# Designing a minibinder against a Salicaceae arylacetamide deacetylase

How does a small protein grip a surface that offers little charge to pair with? The site on this arylacetamide deacetylase from Salicaceae is largely helical and rich in leucine, alanine and other nonpolar residues, interspersed with polar side chains and exposed backbone. A binder must match its shape while paying for any polar group it takes out of water.

Target sequence: MGSSAGANTAYHAGLCASQEADDLVPLKIKGLILHHPFIGGVQRTGSEVKLVNEPHLPLCVSDLMWSLALPLGADRDHEYCNPMVGGGSKLWKNVGLLGWKVMVTGCDGDPMIDRQMEFVDMLVTKDVKVVSHFSTGGYHVVELKEPSKAEALHALLKDFMFDAPAA

Starting minibinder, 85 residues: FFYFEAFALAEFAEENPELAEILREGDSDDFADRLLEFILDQVDERSAEEIREVLDEYRGSDDDREFLLLLLLEVLAMKQFYRSQ

All structures and effects on binding here come from prediction, so treat them as informed guesses rather than measurements.

At the start, the binder's fifth helix runs across the target's V61 and M65 toward N8 and H12. Its fourth helix covers the target's L64 and L68, and its N-terminal loop meets the target's N-terminus. Each variant carries mutations in the binder and is compared with the parent, the best design up to that point.

## S47H and V75A

Binder S47, in helix 4, only grazes target L68, while V75, in helix 5, rests on target M65. The variant scores above the starting design and becomes the parent.

H47 hydrogen-bonds to target S67 and packs against S67 and L68. A75, although smaller than valine, touches both M65 and L68 of the target. A longer reach at 47 or a closer approach at 75 could explain the gain, but this variant cannot separate them.

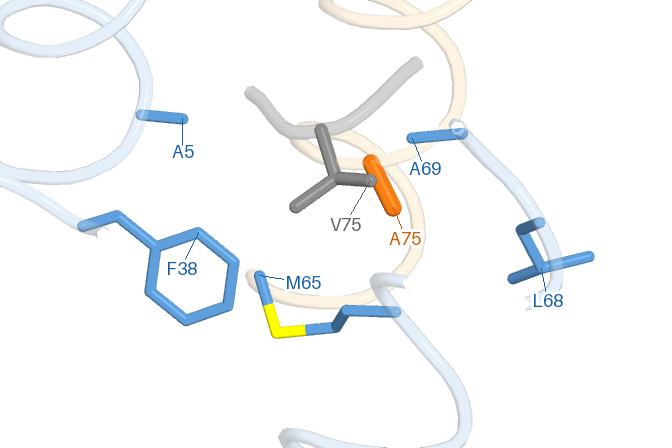
V75A near target M65, L68 and A69, with the old side chain gray, the new one orange and target residues blue. Here and below, any dashes link polar atoms that lie close in one sampled model; some don't hold up in repeat predictions, and the text doesn't count them.

## F1R

The binder's first residue, in a loop, brushes target K30 in this parent. With arginine there, the design is predicted to bind more weakly, and the parent stays.

R1 finds no lasting partner. The contact lost is so slight that it hardly explains the drop.

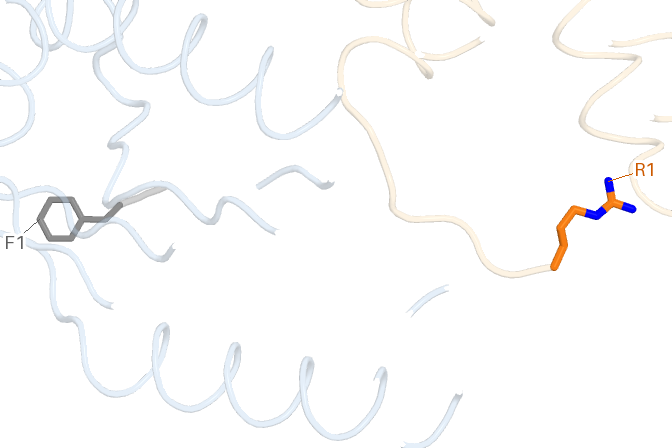
F1R, with the old binder overlaid on the new pose and no target residue close enough to draw.

## D64N and F67Y

On binder helix 5, D64 forms a salt bridge with target K145, and F67 lightly touches target H56 and L144. The variant scores level with the parent and is not kept.

N64 loses the salt bridge, while Y67 packs on target H56 and hydrogen-bonds to its backbone. Loss and gain may cancel, or neither may matter much.

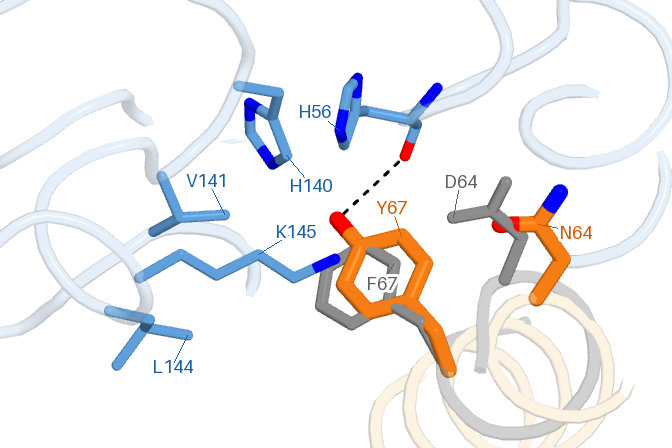
F67Y and D64N near target H56, L144 and K145.

## A75K

Binder A75 lies against target M65 and L68. The lysine variant scores far below the parent and is discarded.

The complex cannot be placed with confidence, so no new contacts can be read from it. Probably a long, charged side chain neither fits nor stays hydrated in a nonpolar space that accepts alanine or valine.

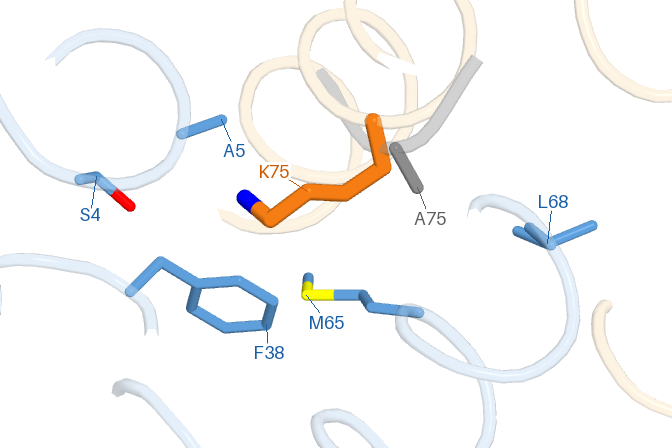
A75K near target F38, M65 and L68.

## F1Q and Y82D

Binder F1 has only its glancing contact with target K30. Y82, near the end of helix 5, hydrogen-bonds to target N8 and packs on A69 and Y80. Predicted binding is far weaker, and the parent is retained.

No reliable pose emerges. Trading a well-packed ring for a short carboxylate is the more obvious suspect, but F1Q may contribute too.

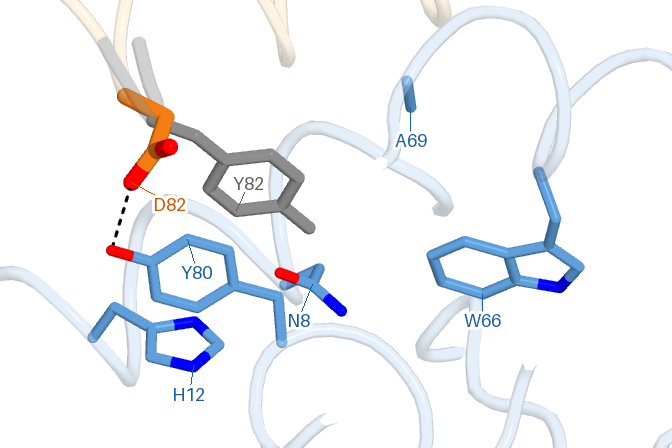
Y82D near target N8, A69 and Y80.

## L71Y and L72F

These neighboring leucines sit in binder helix 5, with L71 on target M65 and L72 on target L64. The variant is predicted to bind more tightly and takes over as parent.

Y71 spreads across target L57, V61, M65 and H140 and hydrogen-bonds to the backbone of H56. F72 covers target V61, L64 and L68. The rings seem to fill nonpolar space that the leucines leave open, with the tyrosine also supplying a polar group where the backbone can use it. The credit belongs to the pair.

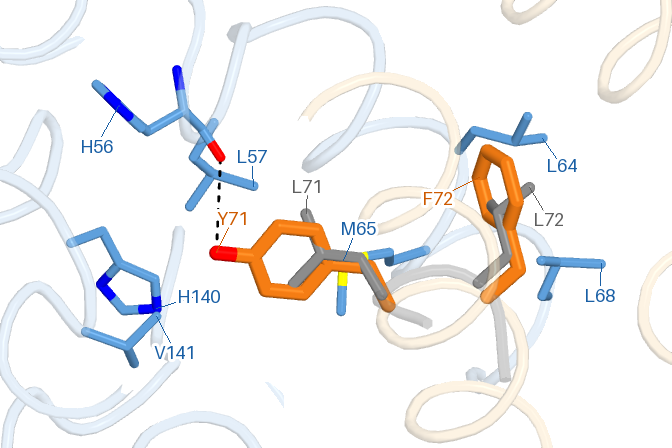
L71Y and L72F among target H56, L57, L64, M65, L68 and H140.

## E5S and L68M

Binder E5, in the N-terminal loop, skims target M1, and binder L68, in helix 5, packs on target V61. Predicted binding is essentially unchanged, so the parent stands.

S5 makes no persistent contact. M68 keeps target V61 and also reaches P58, which suggests that another flexible, nonpolar side chain can do leucine's job.

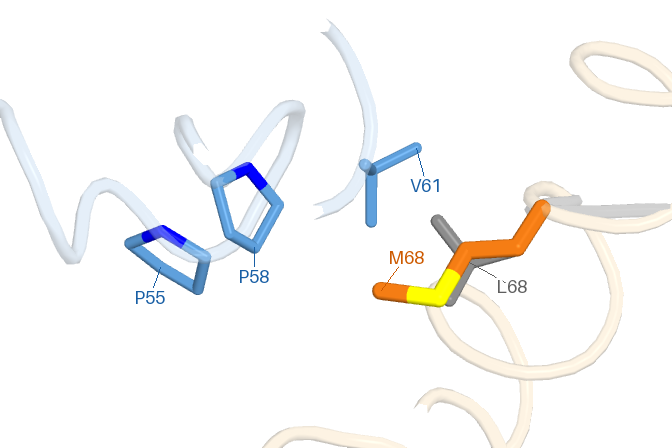
L68M near target P55, P58 and V61.

## F2W and E5S

Binder F2, also in the N-terminal loop, leans on target I29, and E5 is at the edge of target M1. This variant scores on a par with the parent and is set aside.

W2 settles on target L27, while S5 packs on target M1 and makes a backbone hydrogen bond with it. Elsewhere, binder H47 and Y71 lose their bonds to the target backbone. The same serine has no partner in the previous variant, so this loop's placement looks uncertain.

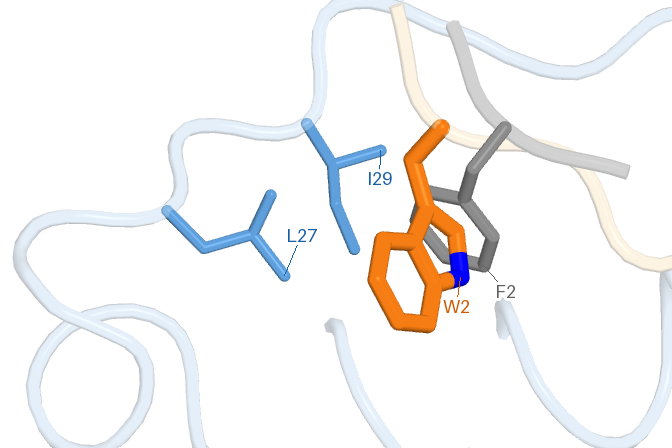
F2W near target L27 and I29.

## L68Q

Binder L68 packs against target V61. Glutamine here scores below the parent and is dropped.

Q68 makes only faint contact with target P58 and V61, and binder I51 loses its packing on target L64. Glutamine is close in size to methionine, which appears tolerated, so the likely problem is a polar amide facing a nonpolar patch.

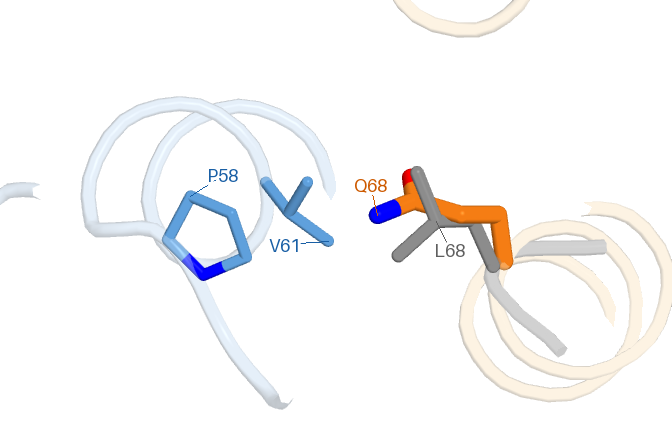
L68Q beside target P58 and V61.

## F1M and H47S

In the current parent, binder F1 packs on target M161. H47 hydrogen-bonds to target S67 and packs on S67 and L68. The variant shows no clear change in predicted binding, and the parent remains.

Binder M1 has no stable contact, and S47 just reaches target L68. The histidine's hydrogen bonds thus look dispensable. That hints that V75A supplies the earlier gain, although the accompanying F1M and the changed parent leave this unproven.

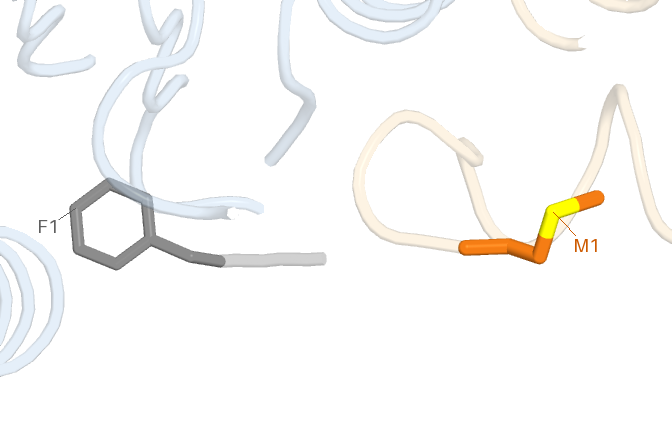
F1M, with the old binder superimposed on the new pose and no target residue near enough to show.

## E5Q and D64Y

Binder E5 grazes target M1, and binder D64 pairs with target K145. The result scores about even with the parent, and neither mutation is carried forward.

Q5 packs on target G6. Y64 gives up the salt bridge, packs on target P55 and hydrogen-bonds to its backbone, while binder Y58 loses its own bond there. With both D64N and D64Y tolerated in paired variants, the salt bridge does not appear essential.

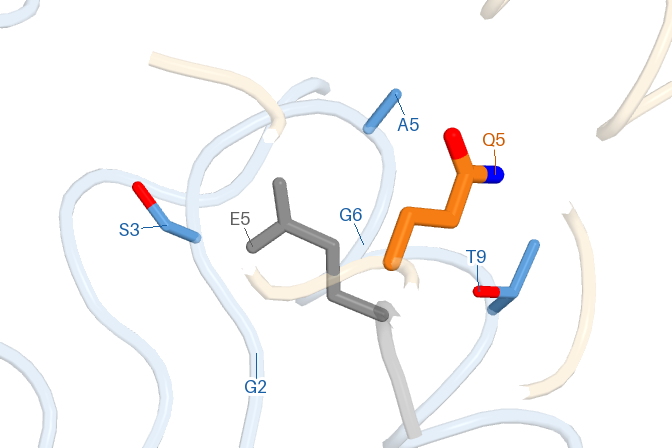
E5Q near target S3, G6 and T9.

## A6S

Binder A6, in the N-terminal loop, has no regular contact with the target. The serine variant scores above the parent and replaces it.

S6 itself only brushes target G6. However, binder F7 now packs on target T9 and A10, and binder Y82 gains a backbone hydrogen bond to target Y80. The benefit is probably indirect, perhaps a change in local backbone preference that brings F7 onto the target helix.

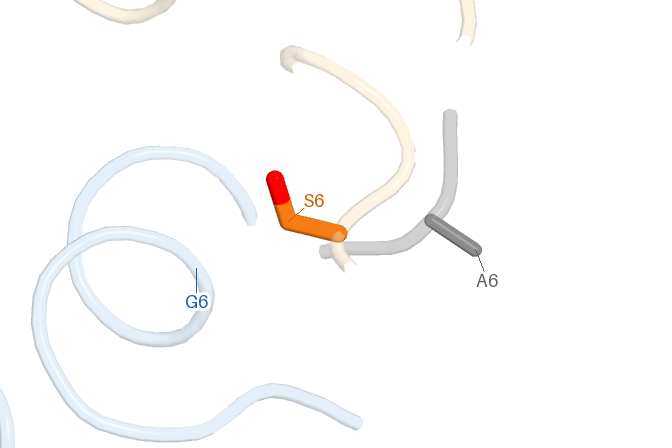
A6S near target G6.

## V54I

Binder V54, in helix 4, packs on target L64. Isoleucine leaves predicted binding about where it is, and the parent keeps its valine.

The longer I54 also reaches target C60, but binder I51 loses target L68 and binder Y82 loses its backbone bond to target Y80. There seems to be room for the extra carbon, with no net reward.

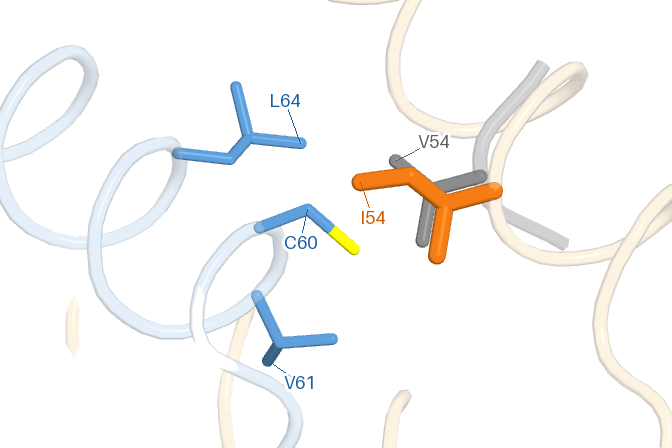
V54I near target C60, V61 and L64.

## F81W

Binder F81, late in helix 5, lies on target T9, H12 and A13. The tryptophan variant scores much like the parent and is not adopted.

W81 touches the same residues, while nearby binder M78 loses target T9 and A69. Phenylalanine apparently covers this patch well enough already.

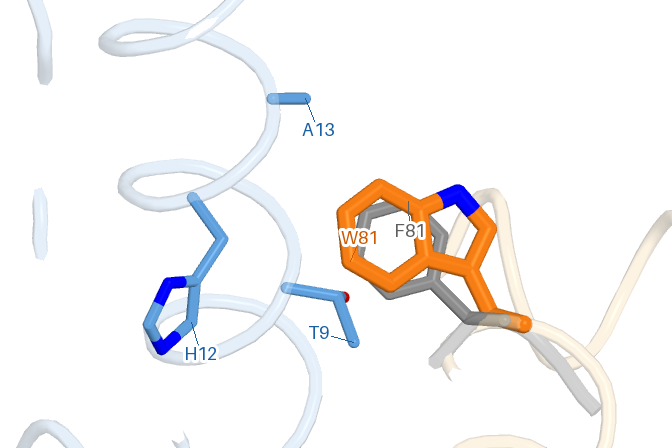
F81W against target T9, H12 and A13.

## Y82G

Binder Y82 hydrogen-bonds to target N8, packs on A69 and Y80, and makes a backbone bond to Y80. With glycine, the design is predicted to bind far more weakly, so the parent stays.

G82 keeps only the backbone bond, and binder F7, F67 and Y71 also lose some packing. This single mutation suggests that the tyrosine side chain is an anchor, consistent with the earlier Y82D variant. Glycine may also loosen the end of the helix.

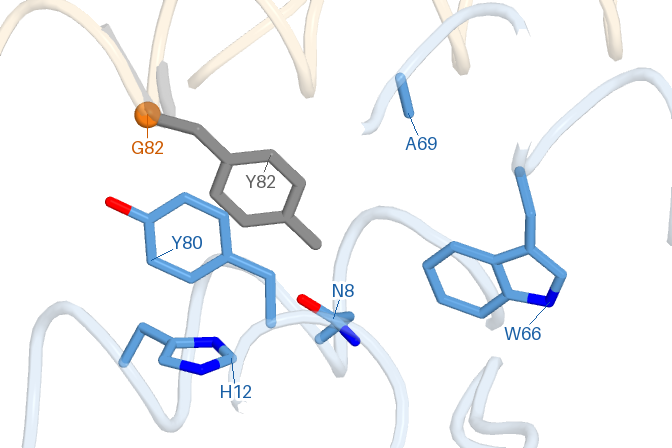
Y82G near target N8, A69 and Y80.

## E50A and E66A

Binder E50, in helix 4, packs on target L64, whereas E66, in helix 5, has no consistent partner. The variant scores below the parent and is not kept.

A50 still touches target L64, and A66 still touches nothing steadily. Binder Y58 and Y82 lose their bonds to the backbone of target P55 and Y80, respectively. The local contacts do not explain the drop, and neither mutation can be singled out.

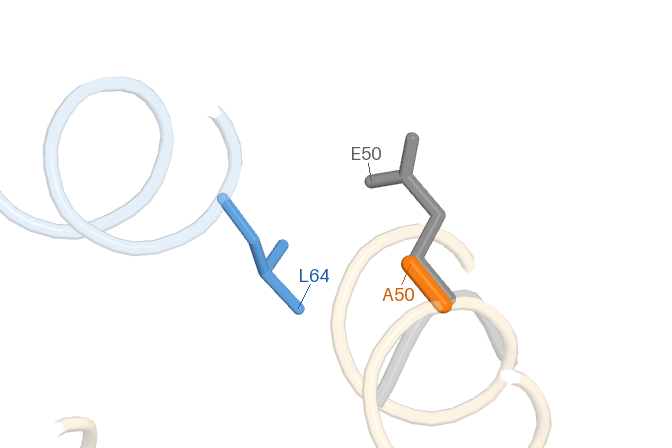
E50A beside target L64.

## What this target wants from a binder

The best design carries A6S, S47H, L71Y, L72F and V75A. It scores far above the starting design, and its interface is predicted with confidence.

Final sequence: FFYFESFALAEFAEENPELAEILREGDSDDFADRLLEFILDQVDERHAEEIREVLDEYRGSDDDREFLLLYFLEALAMKQFYRSQ

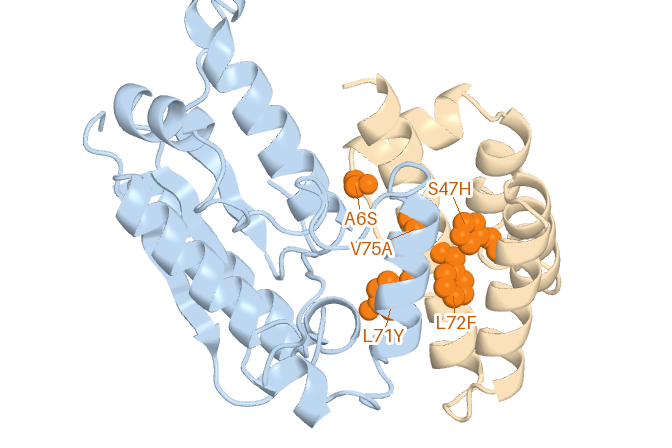
The final complex, with the target pale blue, the binder pale orange and side chains that differ from the start as orange spheres.

The predictions favor an interface carried by binder helix 5. They prefer the aromatic pair Y71 and F72 over the target's V61, L64 and M65, with the tyrosine bonded to the backbone of target H56. Binder position 75 suits a small nonpolar residue, and position 68 a leucine or methionine. At the end of the helix, binder M78 and an aromatic residue at 81 cover the target's N-terminal helix, while Y82 provides both a ring and a hydrogen bond to target N8.

Around this core, binder I51 and V54 supply nonpolar packing on target L64, and serine at binder position 6 is favored, possibly because it helps seat F7. Binder positions 5, 47 and 64 appear permissive, and extra bulk at 54 or 81 brings no predicted gain.

The predictions argue most strongly against lysine at binder position 75 and against losing Y82. They also disfavor glutamine at 68 and, for less clear reasons, arginine at 1 and the joint replacement of E50 and E66 with alanine.